Design review of a minibinder against AlgF

The site on AlgF, an alginate biosynthesis protein from Pseudomonas, posed a problem of mixed chemistry. It combined a largely nonpolar helix, strands bearing amide side chains, and loops rich in proline and basic residues. Covering such a surface means burying nonpolar groups without leaving polar ones unpaired.

Target sequence: MYPRICKWAGLYLALGVSFGLACTAQAAPEIAQLYASKLPEGSAWVRVVNPSDNAVQVRVDQSTDFALSAQSVVASPFQVVDSRQPLHVTVNGREIKGLNVPKNAWVTLILDSNPANPPRLVVDPPVRGKDLRAELNIYNLSAGCETANIQLANGASVFNQLPFNGQAQRTINPVQATLIANCGKTTSLPFKLEPFKASDRYSLFLIGSSQSPRLIGLVDQTAP

Starting minibinder, 64 residues: QEEIPLEFEFDEDELEEALDLIYDNADQVIGSRFDGSDPDYNTYLYRVEVGGKYFLLRIRVKKQ

Modelled complex:
């Protein structure tokens, strides 16, 4: 029988964060963070990703249309939506039903190659305040690649055991690096990661089949 | 390696803070993905490494 303890205390303990930590939202005191936090209540950020080579036209609520494909522009910018309303996403003129996103969340919707399947909803790591370091996110969207490993060309591990449709994040220093993805014995061509700018958030997508995986990347954008 | 399963229930207002805590204090967060939903809850899975231990966090978020 476990006592009823605060759900926050349980999470703190699992993460090794103990010893007198009150539930304090130490809001970052920078003016820029305060302005960023003034979105209307119930807002969320949503983007759409098409890992397929076949281009689709996508619209989120009243946005402009975005032509998305793995061969050109793989992802739309993040745009603000009202999470209290059903999310209206159209793909090639057809509305995807039943989409709802959590408030205050950053969400990546990953389109399936079969339009009968709903998109997968990934709740992304929260966008943090301004930081001198960069954030590197990766999504394993390589069909058949049940477990991906991402490493530096020198062999150092960057991400390991990343499942299909999984997402992972690291904070990195802005340095140039060459990355290689592995799906079992199959290795991607090297991907050259240019030095990051401070506070940038980068997304890497592992796409293609598990027999021909490839990395593509972009700097995350927000819609005006 | 065996994952220690943990389950937490949060309101939608609390999800961002919970994710901040996870990402700030974990050595690695792997395989964050949508596990499913029902009329009252969305459930998210986070595989988390902390101090060489692995946890599978089921985060149930009450819909509003």
């Amino acid at each position: 029988m476990y006592p009823r303890i605060c759900k926050w205390a349980g999470l703190y303990l699992a993460l090794g964060v103990s010893f007198g930590l009150a539930c304090t939202a130490q809001a970052a005191p920078e003016i820029a963070q305060l302005y960023a936090s003034k979105l209307p209540e119930g807002s969320a950020w949503v983007r759409v990703v098409n890992p397929s080579d076949n281009a689709v036209q996508v619209r989120v609520d009243q946005s402009t249309d975005f032509a998305l494909s793995a061969q050109s522009v793989v992802a739309s910018p993040f745009q603000v939506v009202d999470s209290r309303q059903p999310l209206h996403v159209t793909v090639n003129g057809r509305e995807i039903k039943g989409l709802n996103v959590p408030k205050n969340a950053w969400v990546t919707l990953i389109l399936d190659s079969n339009p009968a399947n709903p998109p997968r909803l990934v709740v992304d790591p929260p966008v943090r305040g301004k930081d001198l370091r960069a954030e590197l996110n990766i999504y394993n969207l390589s069909a058949g690649c049940e477990t991906a490993n991402i490493q530096l060309a020198n062999g150092a591990s960057v991400f390991n055991q990343l499942p299909f449709n999984g997402q992972a994040q690291r904070t990195i220093n802005p340095v140039q690096a060459t990355l290689i993805a592995n799906c079992g014995k199959t290795t991607s061509l090297p991907f050259k990661l240019e030095p990051f700018k401070a506070s940038d958030r980068y997304s890497l997508f592992l796409i293609g089949s598990s027999q021909s995986p490839r990395l593509i990347g972009l700097v995350d954008q927000t819609a005006p | 390696q065996e994952e220690i399963p943990l389950e937490f229930e949060f309101d939608e207002d609390e999800l961002e803070e919970a994710l901040d805590l996870i990402y700030d204090n974990a050595d690695q967060v792997i395989g964050s993905r949508f596990d499913g939903s029902d009329p009252d809850y969305n459930t998210y899975l986070y595989r988390v490494e902390v101090g060489g231990k692995y946890f599978l966090l089921r985060i149930r978020v009450k819909k509003q």

All structures and binding outcomes here were computed predictions, and none was measured. Each step made substitutions in the best design so far, called the reference, and was compared with it.

Step 1. F8M/I22W/D24Y changed the binder's first strand and its helix. The starting design had no reliable placement on AlgF, so the old residues had no assignable partners. The variant was expected to be a weaker binder and was dropped. It did not dock convincingly either, leaving the cause unknown.

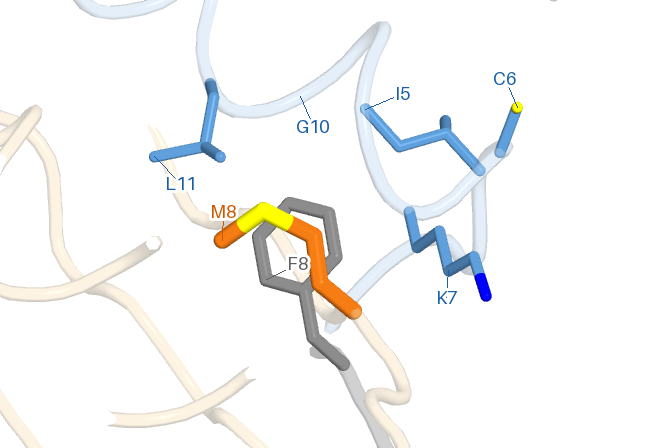
F8M near target Lys7, Gly10 and Leu11, with the old side chain gray, the new one orange and target residues blue. Dashes in these pictures mark polar contacts in a single prediction; a bond that most other predictions lack is treated as absent in the text.

Step 2. E17D shortened an acidic side chain on the binder helix, whose contacts were undefined. Predicted binding was about the same, and the reference was retained. The binder's position remained uncertain.

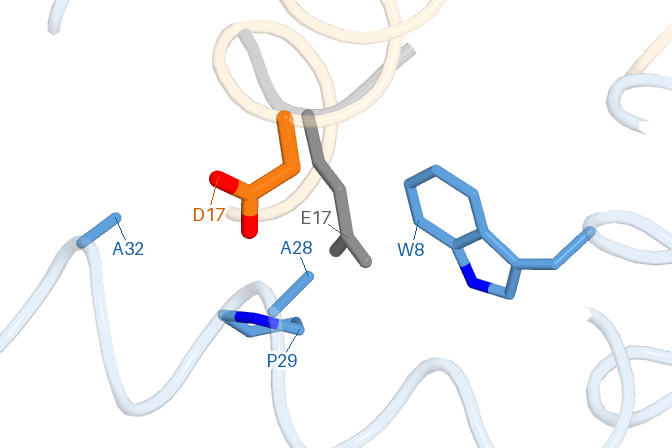
E17D with target Trp8, Ala28, Pro29 and Ala32.

Step 3. D20W/Y23W/I30A placed tryptophans on the binder helix and trimmed the second strand, all at positions without established partners. The result was expected to bind about as well as the reference and was not kept. The added aromatic surface brought no settled binding mode.

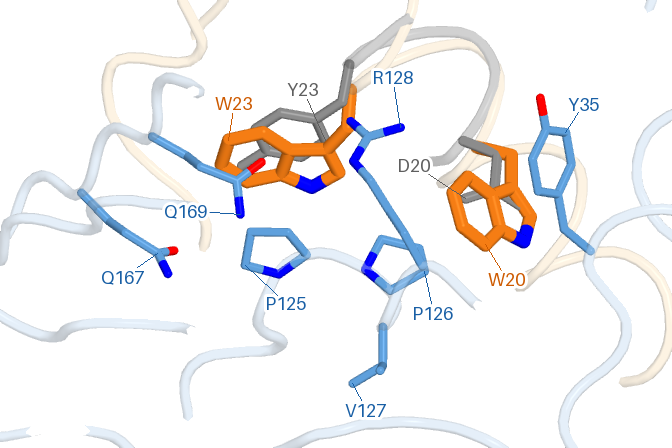
Y23W and D20W with target Pro125, Pro126, Arg128 and Gln169.

Step 4. Y23W alone enlarged binder Tyr23, which still had no defined contacts. A weaker binder was expected, so the reference stood. No trustworthy pose explained this, though the accompanying substitutions in step 3 may have offset a cost of the tryptophan.

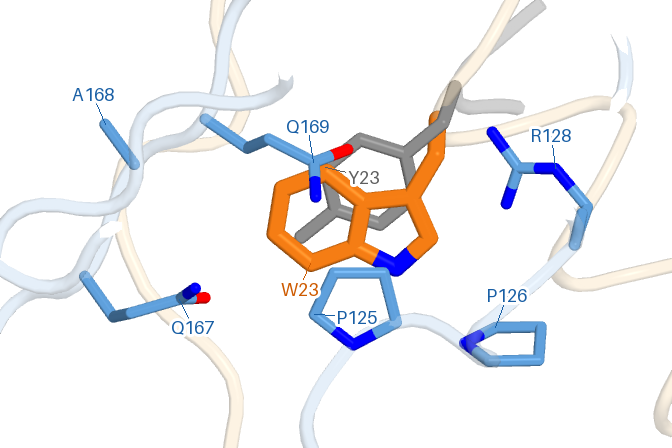
Y23W with target Pro125, Pro126, Arg128 and Gln169.

Step 5. L21K/I22F/Y46A altered neighboring aliphatic residues on the binder helix and removed a ring from the third strand, none with known partners. This design was expected to be a weaker binder and was set aside. Its placement was unresolved, and no single substitution could be blamed.

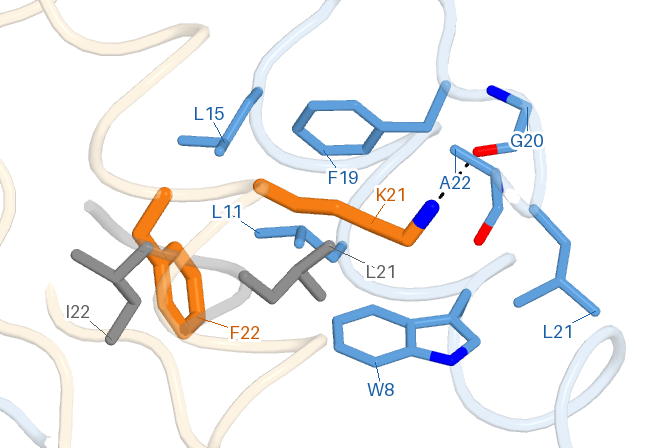
L21K and I22F with target Trp8, Leu11 and Leu15.

Step 6. G36Q gave a side chain to a binder loop glycine with no assignable contacts. The variant was expected to be a far stronger binder and became the reference. The complex now had a well-defined arrangement, in which binder Gln36 hydrogen-bonded to the backbone of target Asn100. That bond may have helped locate the binder, and replacing glycine may also have restricted a flexible loop.

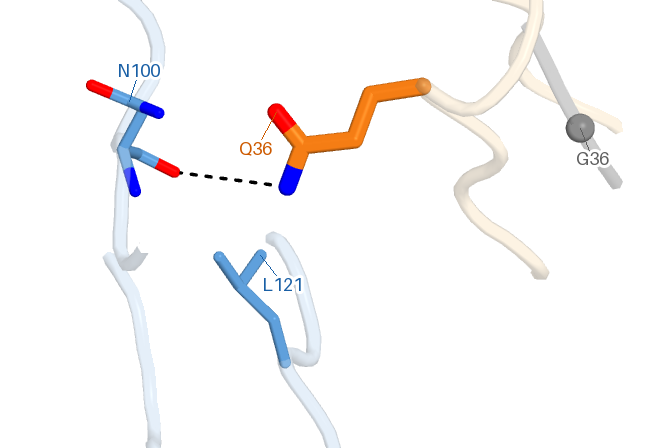
G36Q with target Asn100 and Leu121, the old binder laid onto the new pose.

Step 7. F8Y added a hydroxyl to binder Phe8, which lay against Gly10 and Leu11 of the target helix. Expected binding hardly moved, and phenylalanine stayed. The tyrosine kept those contacts, reached target Lys7 and hydrogen-bonded to the Gly10 backbone. The new bond perhaps only repaid the cost of taking the hydroxyl out of water.

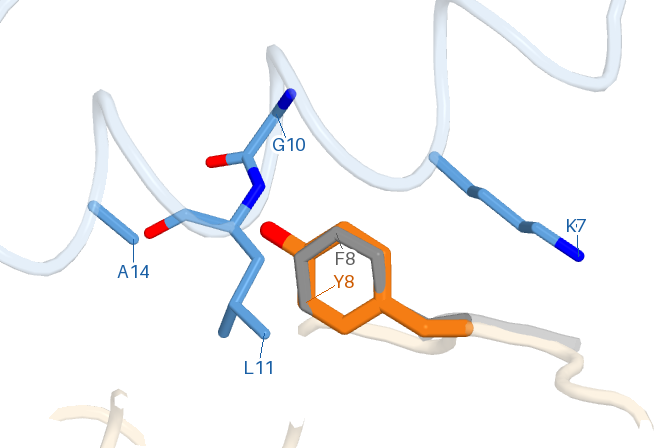
F8Y with target Lys7, Gly10 and Leu11.

Step 8. E16D/G31Q/F34Y spanned the binder's helix, second strand and following loop. Binder Glu16 had grazed target Asn104, Gly31 had paired its backbone with that of target Gln167, and Phe34 had rested on target Pro102, Leu121 and Val123. The combination was expected to be a stronger binder and was carried forward. Asp16 and Tyr34 reproduced the old contacts, while Gln31 kept the pairing and added a hydrogen bond to the backbone of target Val123. That bridge between target strands was a plausible contributor, but no substitution was tested alone.

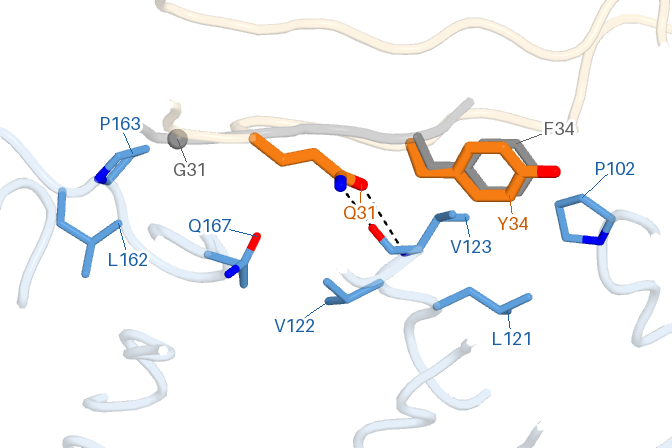
F34Y and G31Q with target Pro102, Leu121, Val123 and Gln167.

Step 9. E17D shortened binder Glu17, which now leaned on target Trp8. The design was expected to be neither a stronger nor a weaker binder, and the reference was unchanged. Aspartate still reached Trp8, although binder Tyr23 lost touch with target Gln169. Side-chain length seemed to matter little between these acids.

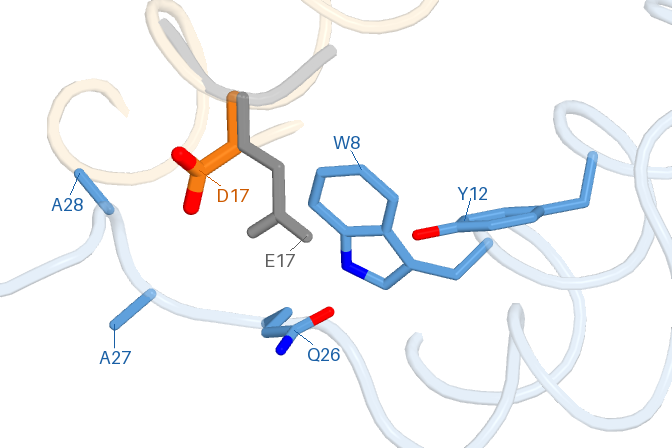
E17D with target Trp8 and Tyr12.

Step 10. L19R introduced a charge where Leu19 of the binder helix sat against target Pro126. A far weaker binder was expected, and leucine was retained. Arginine still touched the proline and hydrogen-bonded to the backbone of target Asp124. Elsewhere, binder Gln31 met target Pro163 but lost its bond to Val123, binder Asp13 lost its salt bridge to target Lys103, and binder Arg47 lost its bond to target Gln161. Accommodating a long, charged side chain probably shifted the wider interface.

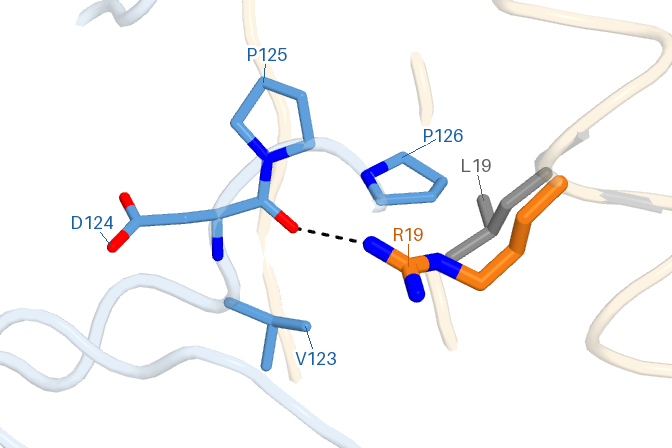
L19R with target Val123, Asp124, Pro125 and Pro126.

Step 11. Y34S removed the ring with which the binder loop covered target Pro102, Leu121 and Val123. This variant was expected to be a stronger binder and took over as the reference. Serine only brushed Leu121, but binder Leu15, Asp16 and Gln28 settled against target Pro102, Asn104 and Phe159, respectively. Binder Asp13, Ile30 and Gln36 gave up their respective links to target Lys103, Pro163 and Asn100, so the bond seen in step 6 was dispensable by this point. The smaller residue may have let the binder helix seat more closely.

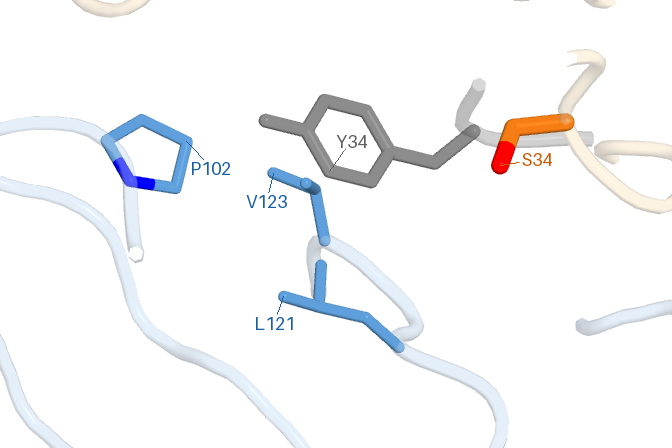
Y34S with target Pro102, Leu121 and Val123.

Step 12. L21A/Q28N/Q31V shortened three binder side chains. Leu21 had nestled among target Leu11, Tyr12 and Leu15, Gln28 had touched target Phe159, and Gln31 had bridged target Val123 and Gln167. The design was expected to be a weaker binder and was discarded. Ala21 reached only Tyr12, Asn28 had no lasting partner, and Val31 kept its backbone pairing and packing with Gln167 but lost the side-chain hydrogen bonds. Binder Val29 also came unpaired from target Gln169, among other losses. Together these probably outweighed new contacts from binder Ile30 and Ser34, though their shares could not be separated.

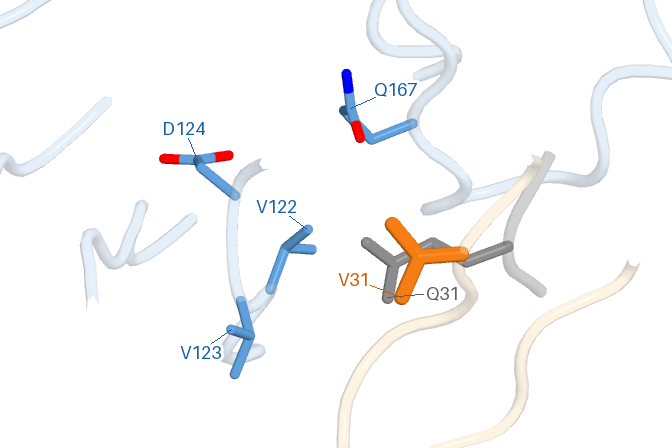
Q31V with target Val123 and Gln167.

Step 13. E14W/I30S/R47N changed the binder's helix and its second and third strands. Glu14 had formed a salt bridge with target Lys7 and touched Trp8, Ile30 had contacted target Leu162 and Ala168, and Arg47 had hydrogen-bonded to target Gln161. The result was expected to be a much weaker binder, leaving the reference in place. Trp14 spread over target Arg4, Trp8 and Pro29 without replacing the salt bridge, Ser30 retained only Ala168, and Asn47 disengaged. Lost charge pairing, nonpolar burial and hydrogen bonding could each have contributed.

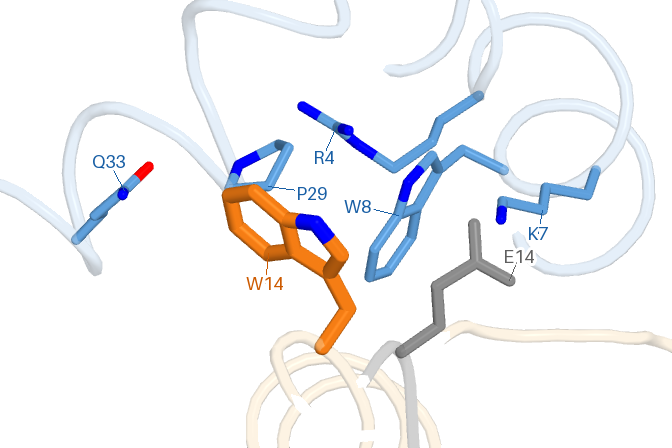
E14W with target Arg4, Lys7, Trp8 and Pro29.

Step 14. Y23W/R33T/R47N replaced binder Tyr23, which lay across target Pro125, Pro126 and Gln169, and two binder arginines. Arg33 had touched target Asn165 and the like-charged Arg120, while Arg47 had bonded to target Gln161. A weaker binder was expected, and nothing was adopted. Tryptophan extended its contacts to target Gln167, Ala168 and Arg128, but Thr33 and Asn47 found no stable partners, and binder Val29 lost its pairing with target Gln169. Any relief of charge repulsion apparently fell short of the losses. The tryptophan itself may have carried a cost, as in step 4.

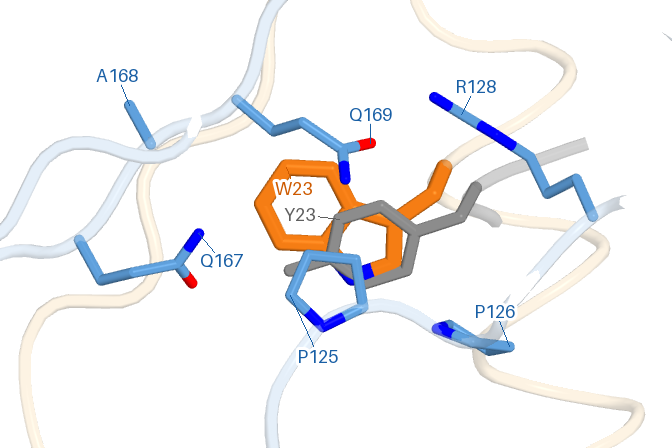
Y23W with target Pro125, Pro126, Arg128, Gln167, Ala168 and Gln169.

Step 15. E14K/Y23Q/F55L reversed the charge of binder Glu14, the partner of target Lys7 and Trp8, and removed the rings that met target Pro125, Pro126 and Gln169 (binder Tyr23) and target Ala14 (binder Phe55). The variant was expected to be a far weaker binder and was rejected. It no longer had a dependable pose, so repulsion from Lys7 and lost aromatic packing remained conjectures.

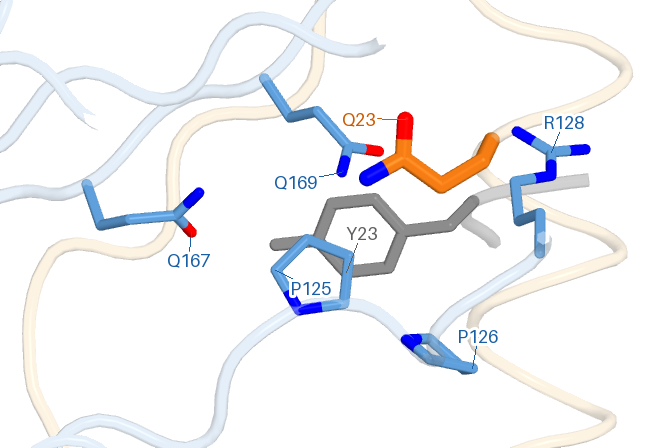
Y23Q with target Pro125, Pro126 and Gln169.

The best design was the reference from step 11, which carried E16D/G31Q/F34S/G36Q and was expected to be a far stronger binder than the start.

Final sequence: QEEIPLEFEFDEDELDEALDLIYDNADQVIQSRSDQSDPDYNTYLYRVEVGGKYFLLRIRVKKQ

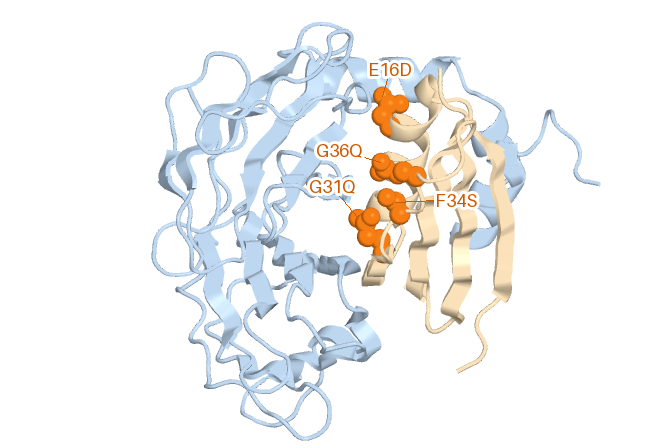
The final complex, with the target pale blue, the binder pale orange and side chains that differ from the start as orange spheres.

The predictions favored a binder that covered the target helix with nonpolar side chains, namely Phe8, Phe10, Leu21, Ile22 and Phe55, and met target Pro126 with Leu19 and Tyr23. Binder Glu14 and Asp24 supplied acids for target Lys7 and Arg128. The binder's second strand paired through Val29 and Gln31 with target Gln169 and Gln167, with hydrophobic Ile30 between them, and the long polar side chains of binder Gln31 and Arg47 reached target Val123 and Gln161. Most of these preferences rested on modelled contacts or grouped substitutions.

Single substitutions gave firmer guidance, favoring glutamine over glycine at binder position 36, small serine over tyrosine at 34, and leucine over arginine at 19. Tyrosine at 8 and aspartate at 17 were tolerated without benefit. The predictions argued against tryptophan at 23, and against combinations that removed the acid at 14 or shortened the side chains at 21, 30, 31 or 47 in the docked binder.